Edits to a nanobody against a phosphopantetheine-binding protein

The target was a phosphopantetheine-binding protein from Betaproteobacteria, or possibly one domain of it: MADTLEQLAQRIGMPVGELGSIRDGIVAMMVQVKPSLAQKTVELDTSFQDLGIDSMTLISIVFEVEEFFRIDIVGRHLDAVRTLGETVITVATLVVEKRGAQVNA

The starting binder was this nanobody, numbered sequentially here rather than by an antibody scheme: QVQLVESGGGLVQAGGSLRLSCAASGRAFLLKTYGWFRQAPGKEREIVGAINWDDGSTYYADSVRGRVTISRDYAQNTVYLQMNSLKPEDTAVYYCAATWSSDLSLGLDEGGYDYWGQGTQVTVSS

Predicted starting complex, target first:
């Protein structure tokens, strides 16, 4: 059984509302790049391959996600983003890192 | 992507009132915290206040507390800064900023914001 958003939020140590905003942003970028996804239900454990997202499309989605959240996925984490849930976790982790770097600077 | 445009600035007498607008467009539906900042000549940019888009909760800096109100209009995708009892020290360029995070506490300084408008000048005559 796939983890719920609340379970992921608990593990990451982030409020579930914040993680939900991250998920919603990622889904919005997915739909922008591949509009047919607006017609589909995407669960956290849904693989991008099962949604018909090829490598070129995935790179485009990741680029949009990077620009929106102001993070760097392609340089470090591209192989970790094969499902929506993995992408949510990756983005959340990088956001927490970014916030920590701003405090220490 | 996201565009924020401030308007409503101008010249106003001390003791007067002014309402600034921040019109958001593009992917603005993803933005959850809006902040108002200001920068007076020769000073660093400082927060005026912030609002959570969804629940309407607000924060106001001590320097303006009791004199400003931040509100939002869902239909216009616009955030407002109502300023009353204006003083000459309120003279500044006022900026709207926004971010996807709904955590208002992260929006208390400019580092918490991803998108910024160009600013609008407010001048308060003595």
């Amino acid at each position: 059984m796939a983890d719920t958003l609340e379970q992921l939020a608990q593990r990451i140590g982030m409020p579930v509302g914040e993680l939900g905003s991250i998920r919603d942003g990622i889904v919005a970028m997915m739909v922008q790049v591949k509009p047919s996804l607006a017609q589909k239900t995407v669960e956290l454990d849904t693989s991008f391959q099962d949604l018909g997202i090829d490598s070129m499309t995935l790179i485009s989605i990741v680029f949009e996600v990077e620009e929106f959240f102001r993070i760097d996925i392609v340089g470090r984490h591209l192989d970790a983003v094969r499902t929506l849930g993995e992408t949510v976790i990756t983005v959340a982790t990088l956001v927490v890192e970014k916030r920590g770097a701003q405090v220490n600077a | 992507q996201v565009q924020l445009v401030e308007s409503g600035g101008g010249l106003v007498q001390a003791g007067g009132s002014l309402r600034l607008s921040c019109a958001a467009s593009g992917r603005a539906f993803l933005l959850k915290t809006y902040g108002w900042f200001r920068q007076a000549p020769g000073k660093e940019r400082e927060i005026v206040g912030a609002i959570n888009w969804d629940d309407g909760s607000t924060y106001y800096a001590d320097s303006v507390r009791g004199r400003v109100t931040i509100s939002r209009d869902y239909a216009q995708n616009t955030v407002y800064l109502q300023m009353n009892s204006l003083k000459p020290e309120d003279t500044a360029v006022y900026y709207c900023a926004a971010t996807w995070s709904s955590d208002l506490s992260l929006g208390l300084d400019e580092g918490g914001y991803d998108y910024w408008g160009q600013g609008t000048q407010v001048t308060v005559s003595s």

The site was mostly helical. The target offered nonpolar side chains such as Ile22, Ala28, Met29, Phe68, Phe69 and Val95, along with the charged Glu18, Asp24, Glu64, Lys98, Arg99 and, on a loop, Arg70. The nanobody met it with CDR1, CDR3 and its N-terminal Gln1. Every structure and outcome here was computed, with no binding measurements behind them.

For the first variant, L31Y in CDR1 with W100K and D114E in CDR3, the model expected binding to fall sharply. Originally, Leu31 touched the target's Phe68, Trp100 lay against its Ser21, Ile22, Phe68, Phe69 and Val95, and Asp114 engaged its Arg70 and Lys98. The variant could not be placed reliably. Putting a charged lysine on a largely nonpolar patch seemed costly, but the edits could not be separated.

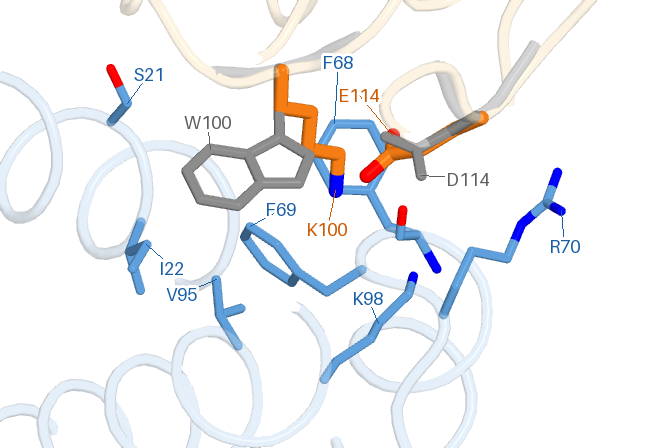
W100K and D114E laid onto the earlier design's pose near target Phe68, Phe69, Arg70 and Lys98, with old side chains gray, new ones orange and target residues blue. The close-ups each come from a single predicted structure, whose polar contacts are dashed; only those that persist from model to model count as bonds in the text.

Incorporating S102A, L106H and Y115L, all in CDR3, was predicted to reduce affinity greatly. Ser102 had hydrogen-bonded to the target's Glu18, Leu106 had rested on its Arg99, and Tyr115 had both packed against its Phe68 and bonded to that residue's backbone. No dependable pose emerged, so the loss could not be pinned on any one edit.

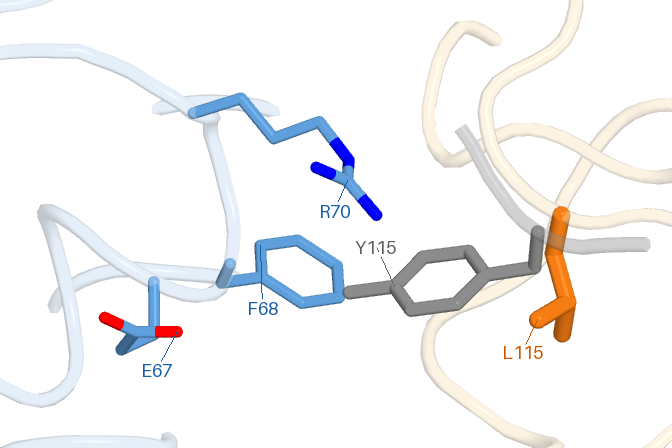
Y115L beside target Glu67, Phe68 and Arg70.

In the calculations, R27H in CDR1 appeared to boost binding greatly, and it entered the working design. Histidine kept the arginine's packing on the target's Met29 and hydrogen bond to Gln32, but gave up a salt bridge to Glu64. Nearby, the binder's Leu30 reached target Asp24 while Leu31 left Phe68. The shorter side chain may have let the loop settle better, although these contacts hardly explained so large a gain.

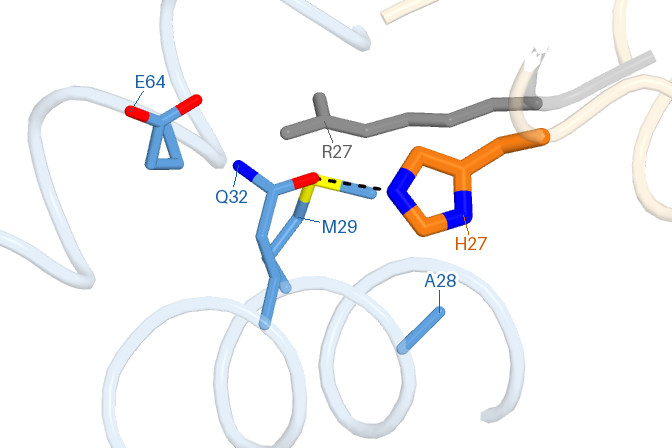
R27H among target Ala28, Met29, Gln32 and Glu64.

The predicted effect of W100V on binding was severely detrimental. No convincing complex formed without this CDR3 tryptophan. Valine is also hydrophobic, but was probably far too small to span the target surface from Ile22 to Phe69 and Val95.

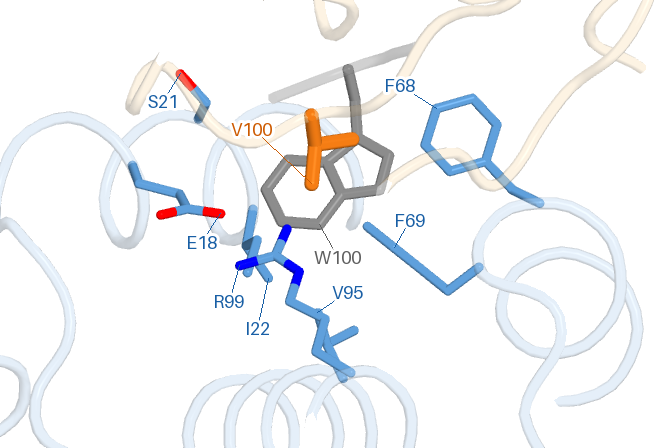
W100V facing target Ser21, Ile22, Phe68, Phe69 and Val95.

It seemed from the model that L30Y, placed in the working design, was very unfavorable to binding. This CDR1 leucine had nestled against the target's Asp24, Gly25, Ala28 and Phe68, whereas tyrosine left the pose uncertain. Glycine and alanine make a shallow seat on a helix, perhaps too tight for a rigid ring.

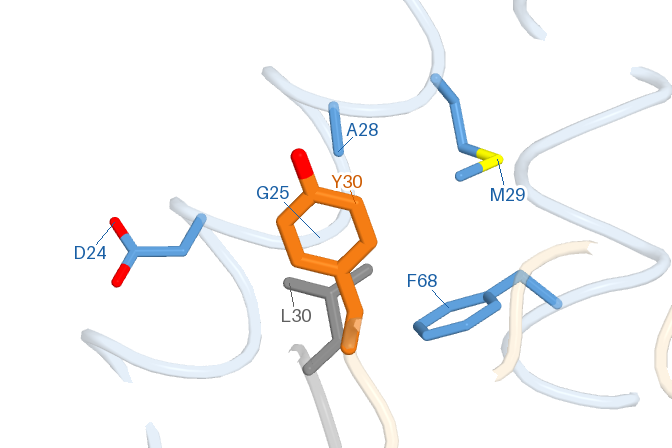
L30Y against target Asp24, Gly25, Ala28 and Phe68.

In predicted binding, G111E in CDR3 left the nanobody on par with the working design, and it was not kept. Either residue hydrogen-bonded to the target's Gln102 through the backbone, so the new carboxylate apparently had little to add.

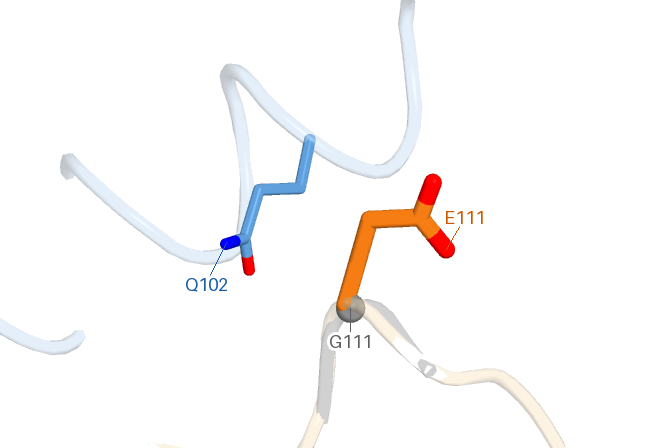
G111E next to target Gln102.

For S102G, the model expected binding to hold, and serine stayed. Glycine lost the side-chain hydrogen bond to the target's Glu18 but retained the backbone one, suggesting that the hydroxyl was dispensable.

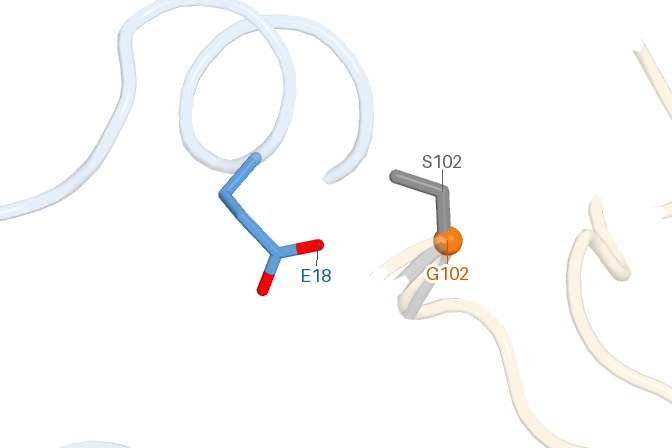
S102G next to target Glu18.

Incorporating L30T was predicted to weaken affinity greatly. Threonine still touched the target's Phe68, but no longer Asp24, Gly25 or Ala28. The binder's Lys32 gained a salt bridge to Asp24 and contact with Ser21, while CDR3 lost contacts to Ser21, Arg70 and Gln102. A shorter, more polar residue probably underfilled the seat and let the nanobody shift.

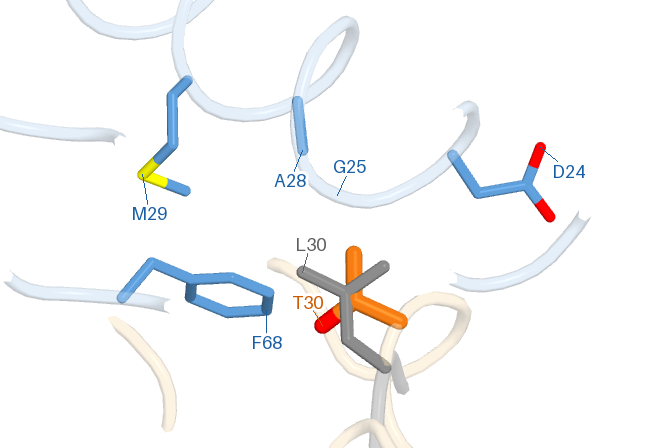
L30T against target Asp24, Gly25, Ala28 and Phe68.

By the calculations, L30W appeared to compromise binding badly. As with tyrosine, leucine's contacts gave way to an unresolved pose, consistent with too much bulk against the target helix.

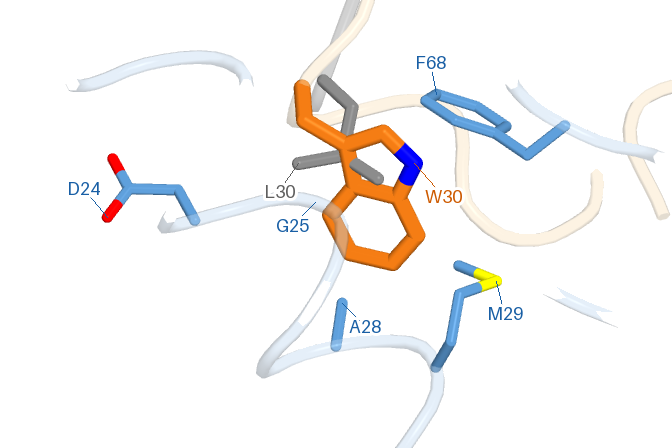
L30W against target Asp24, Gly25, Ala28 and Phe68.

The computed effect of Y115W on binding was favorable, and it joined His27 in the working design. Tryptophan stayed on the target's Phe68 but dropped the tyrosine's hydrogen bond to its backbone, and the binder's Gly111 let go of Gln102. Broader aromatic packing plausibly outweighed those losses.

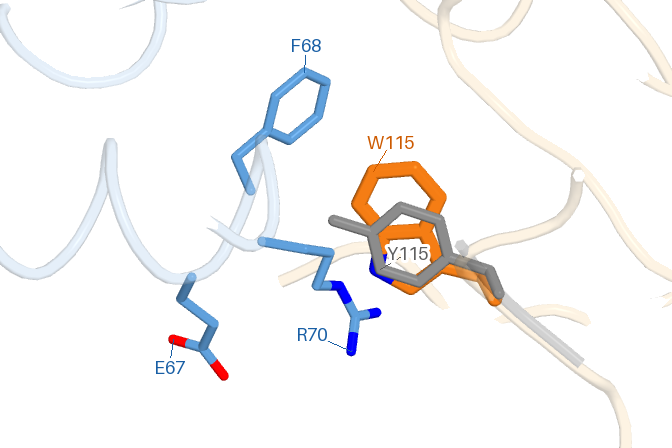
Y115W beside target Glu67, Phe68 and Arg70.

It seemed that H27T and K32F in CDR1, together with S102H, were strongly unfavorable to modelled binding. Thr27 kept contact with the target's Met29 but lost Gln32. Lys32 had only grazed target Ser21, and Phe32 found no stable partner. His102 kept the backbone bond to Glu18 and added a hydrogen bond to Ser21, while Leu31 returned to Phe68. Losing the Gln32 interaction may have mattered, but no variant isolated it.

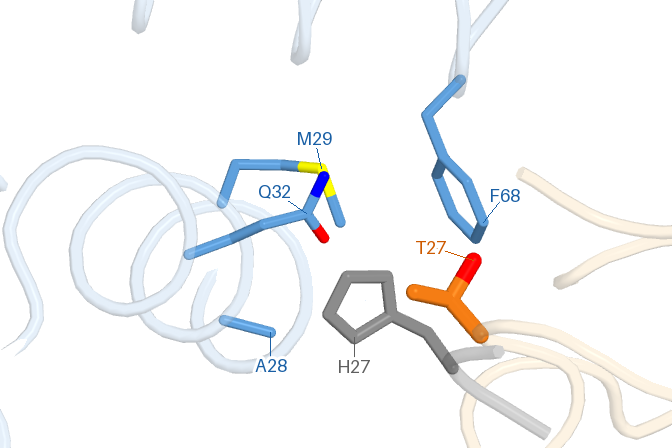
H27T among target Ala28, Met29, Gln32 and Phe68.

In terms of predicted binding, L30F made the nanobody far inferior to the working design. Leucine had been lying on the target's Asp24, Gly25 and Phe68, and phenylalanine gave no trustworthy pose. Since this ring has no polar group, size and shape looked like the problem the aromatics shared.

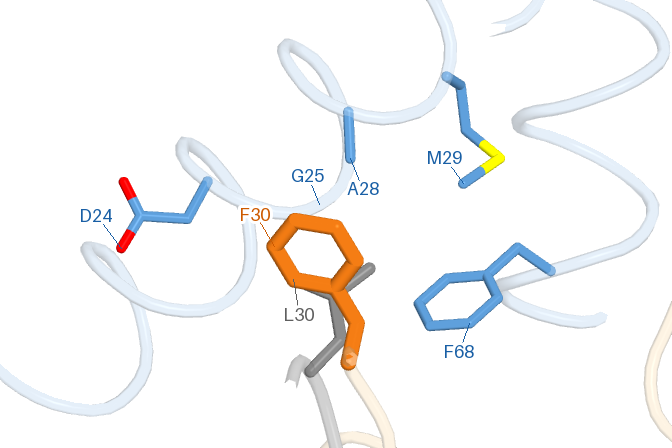
L30F against target Asp24, Gly25, Ala28 and Phe68.

For D103E in CDR3, the model expected binding to stay level, and aspartate was retained. The backbone bond to the target's Glu18 persisted. The longer side chain packed against Glu18 but also brought like charges together, effects that may have cancelled.

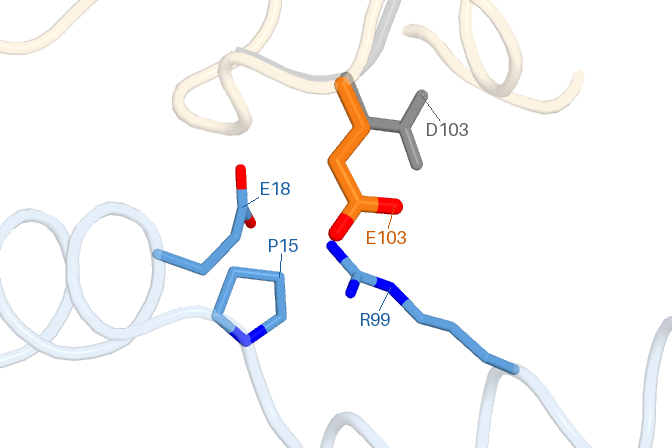
D103E near target Pro15, Glu18 and Arg99.

Incorporating F29S in CDR1, with L106F and D114E, was predicted to boost affinity, and all three were carried forward. Phe29 had by then only brushed the target's Ala28, and serine made no lasting contact. Phe106 replaced leucine on target Arg99, a reasonable partner for an aromatic ring. Glu114 kept the packing and backbone bond with Arg70 and restored a salt bridge to Lys98 that Asp114 no longer made, while Gly111 regained Gln102. Glutamate's extra reach was an attractive explanation, but the gain belonged to the set.

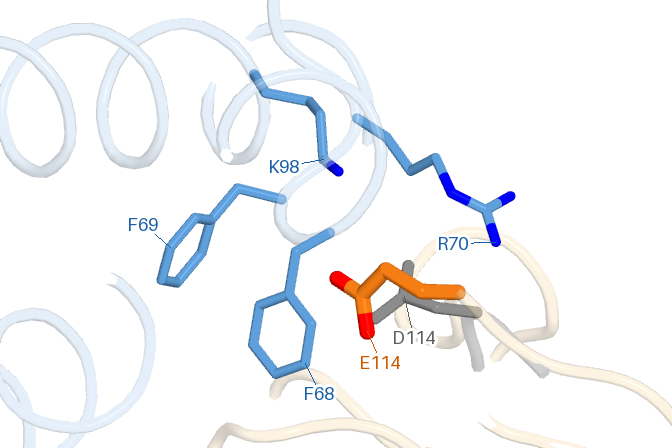
D114E near target Phe68, Phe69, Arg70 and Lys98.

In the calculations, F106R, G111P and G112A, all in CDR3, appeared jointly neutral and were not adopted. Arg106 still packed on the target's Arg99, despite their shared charge. Pro111 kept the backbone bond to Gln102 and added packing there, while position 112 stayed clear of the target. Small gains and penalties may have offset each other.

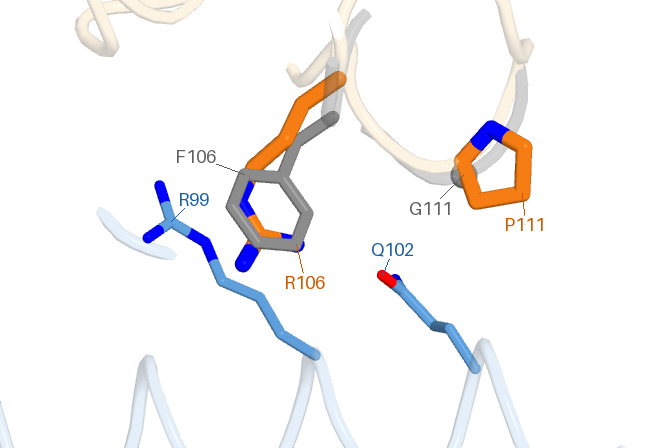
F106R and G111P beside target Arg99 and Gln102.

The modelled effect of G111A on binding was neutral, so glycine remained. The backbone bond to the target's Gln102 survived again, apparently indifferent to the side chain.

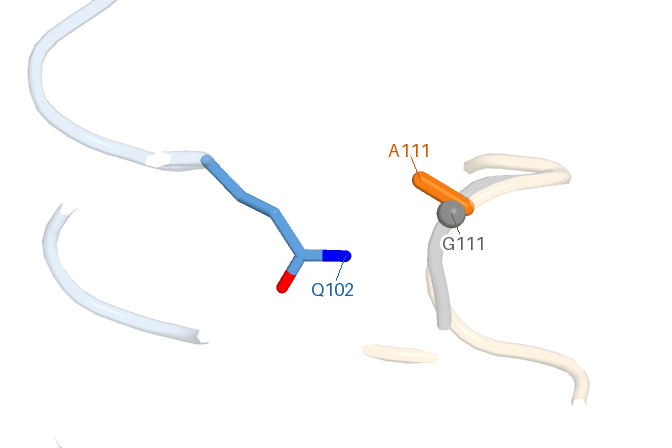
G111A next to target Gln102.

It seemed that S101N in CDR3 was unfavorable to predicted binding, and it was set aside. Serine had bridged the target's Glu18 and Arg99 with hydrogen bonds, whereas asparagine held only Glu18. The binder's Ser102 also lost its bonds to Glu18, and Trp100 came into contact with that residue. The larger amide probably displaced this stretch of the loop.

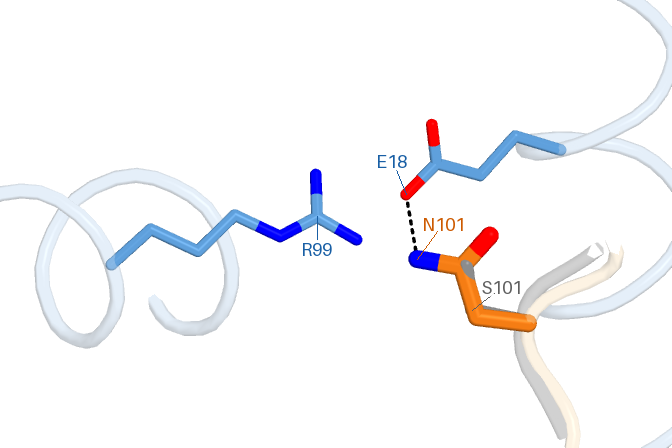
S101N near target Glu18 and Arg99.

In terms of expected binding, D103N left the nanobody level with the working design, and it was not taken up. Aspartate was scarcely touching the target's Glu18, and asparagine made a backbone bond to it. Removing the negative charge brought no evident benefit.

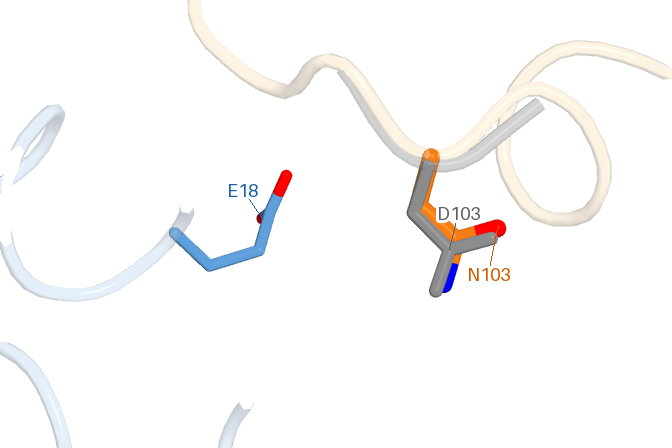
D103N next to target Glu18.

The best design overall carried R27H, F29S, L106F, D114E and Y115W. It was predicted to bind far better than the start, with a confidently modelled interface: QVQLVESGGGLVQAGGSLRLSCAASGHASLLKTYGWFRQAPGKEREIVGAINWDDGSTYYADSVRGRVTISRDYAQNTVYLQMNSLKPEDTAVYYCAATWSSDLSFGLDEGGYEWWGQGTQVTVSS

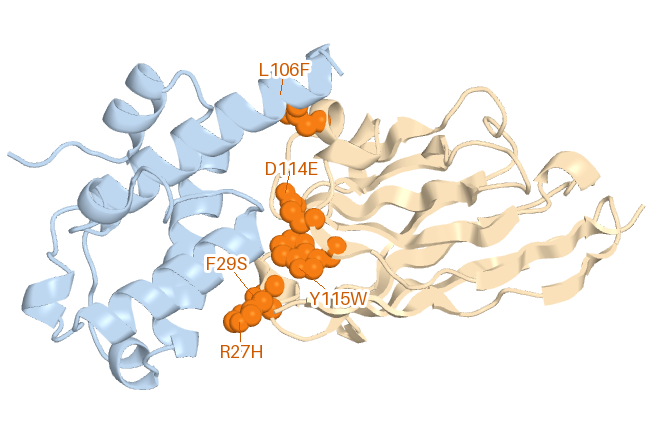
The whole final complex, with the target pale blue, the binder pale orange and side chains that differ from the start shown as orange spheres.

The predictions favored a binder built around the target's Phe68 and its nonpolar neighbors. Binder position 100 needed a broad side chain like tryptophan, and position 115 did better with tryptophan than tyrosine. Position 30 wanted leucine against Gly25 and Ala28, with both aromatics and threonine to be avoided. Around that core, the model preferred histidine over arginine at 27, against the target's Met29 and Gln32, and a small serine over asparagine at 101, between Glu18 and Arg99. Glu114 reaching Lys98 and Phe106 on Arg99 were supported only as a group with Ser29. Binder positions 102, 103 and 111 held the target mainly through their backbones, and tolerated the single edits tried there without predicted gain.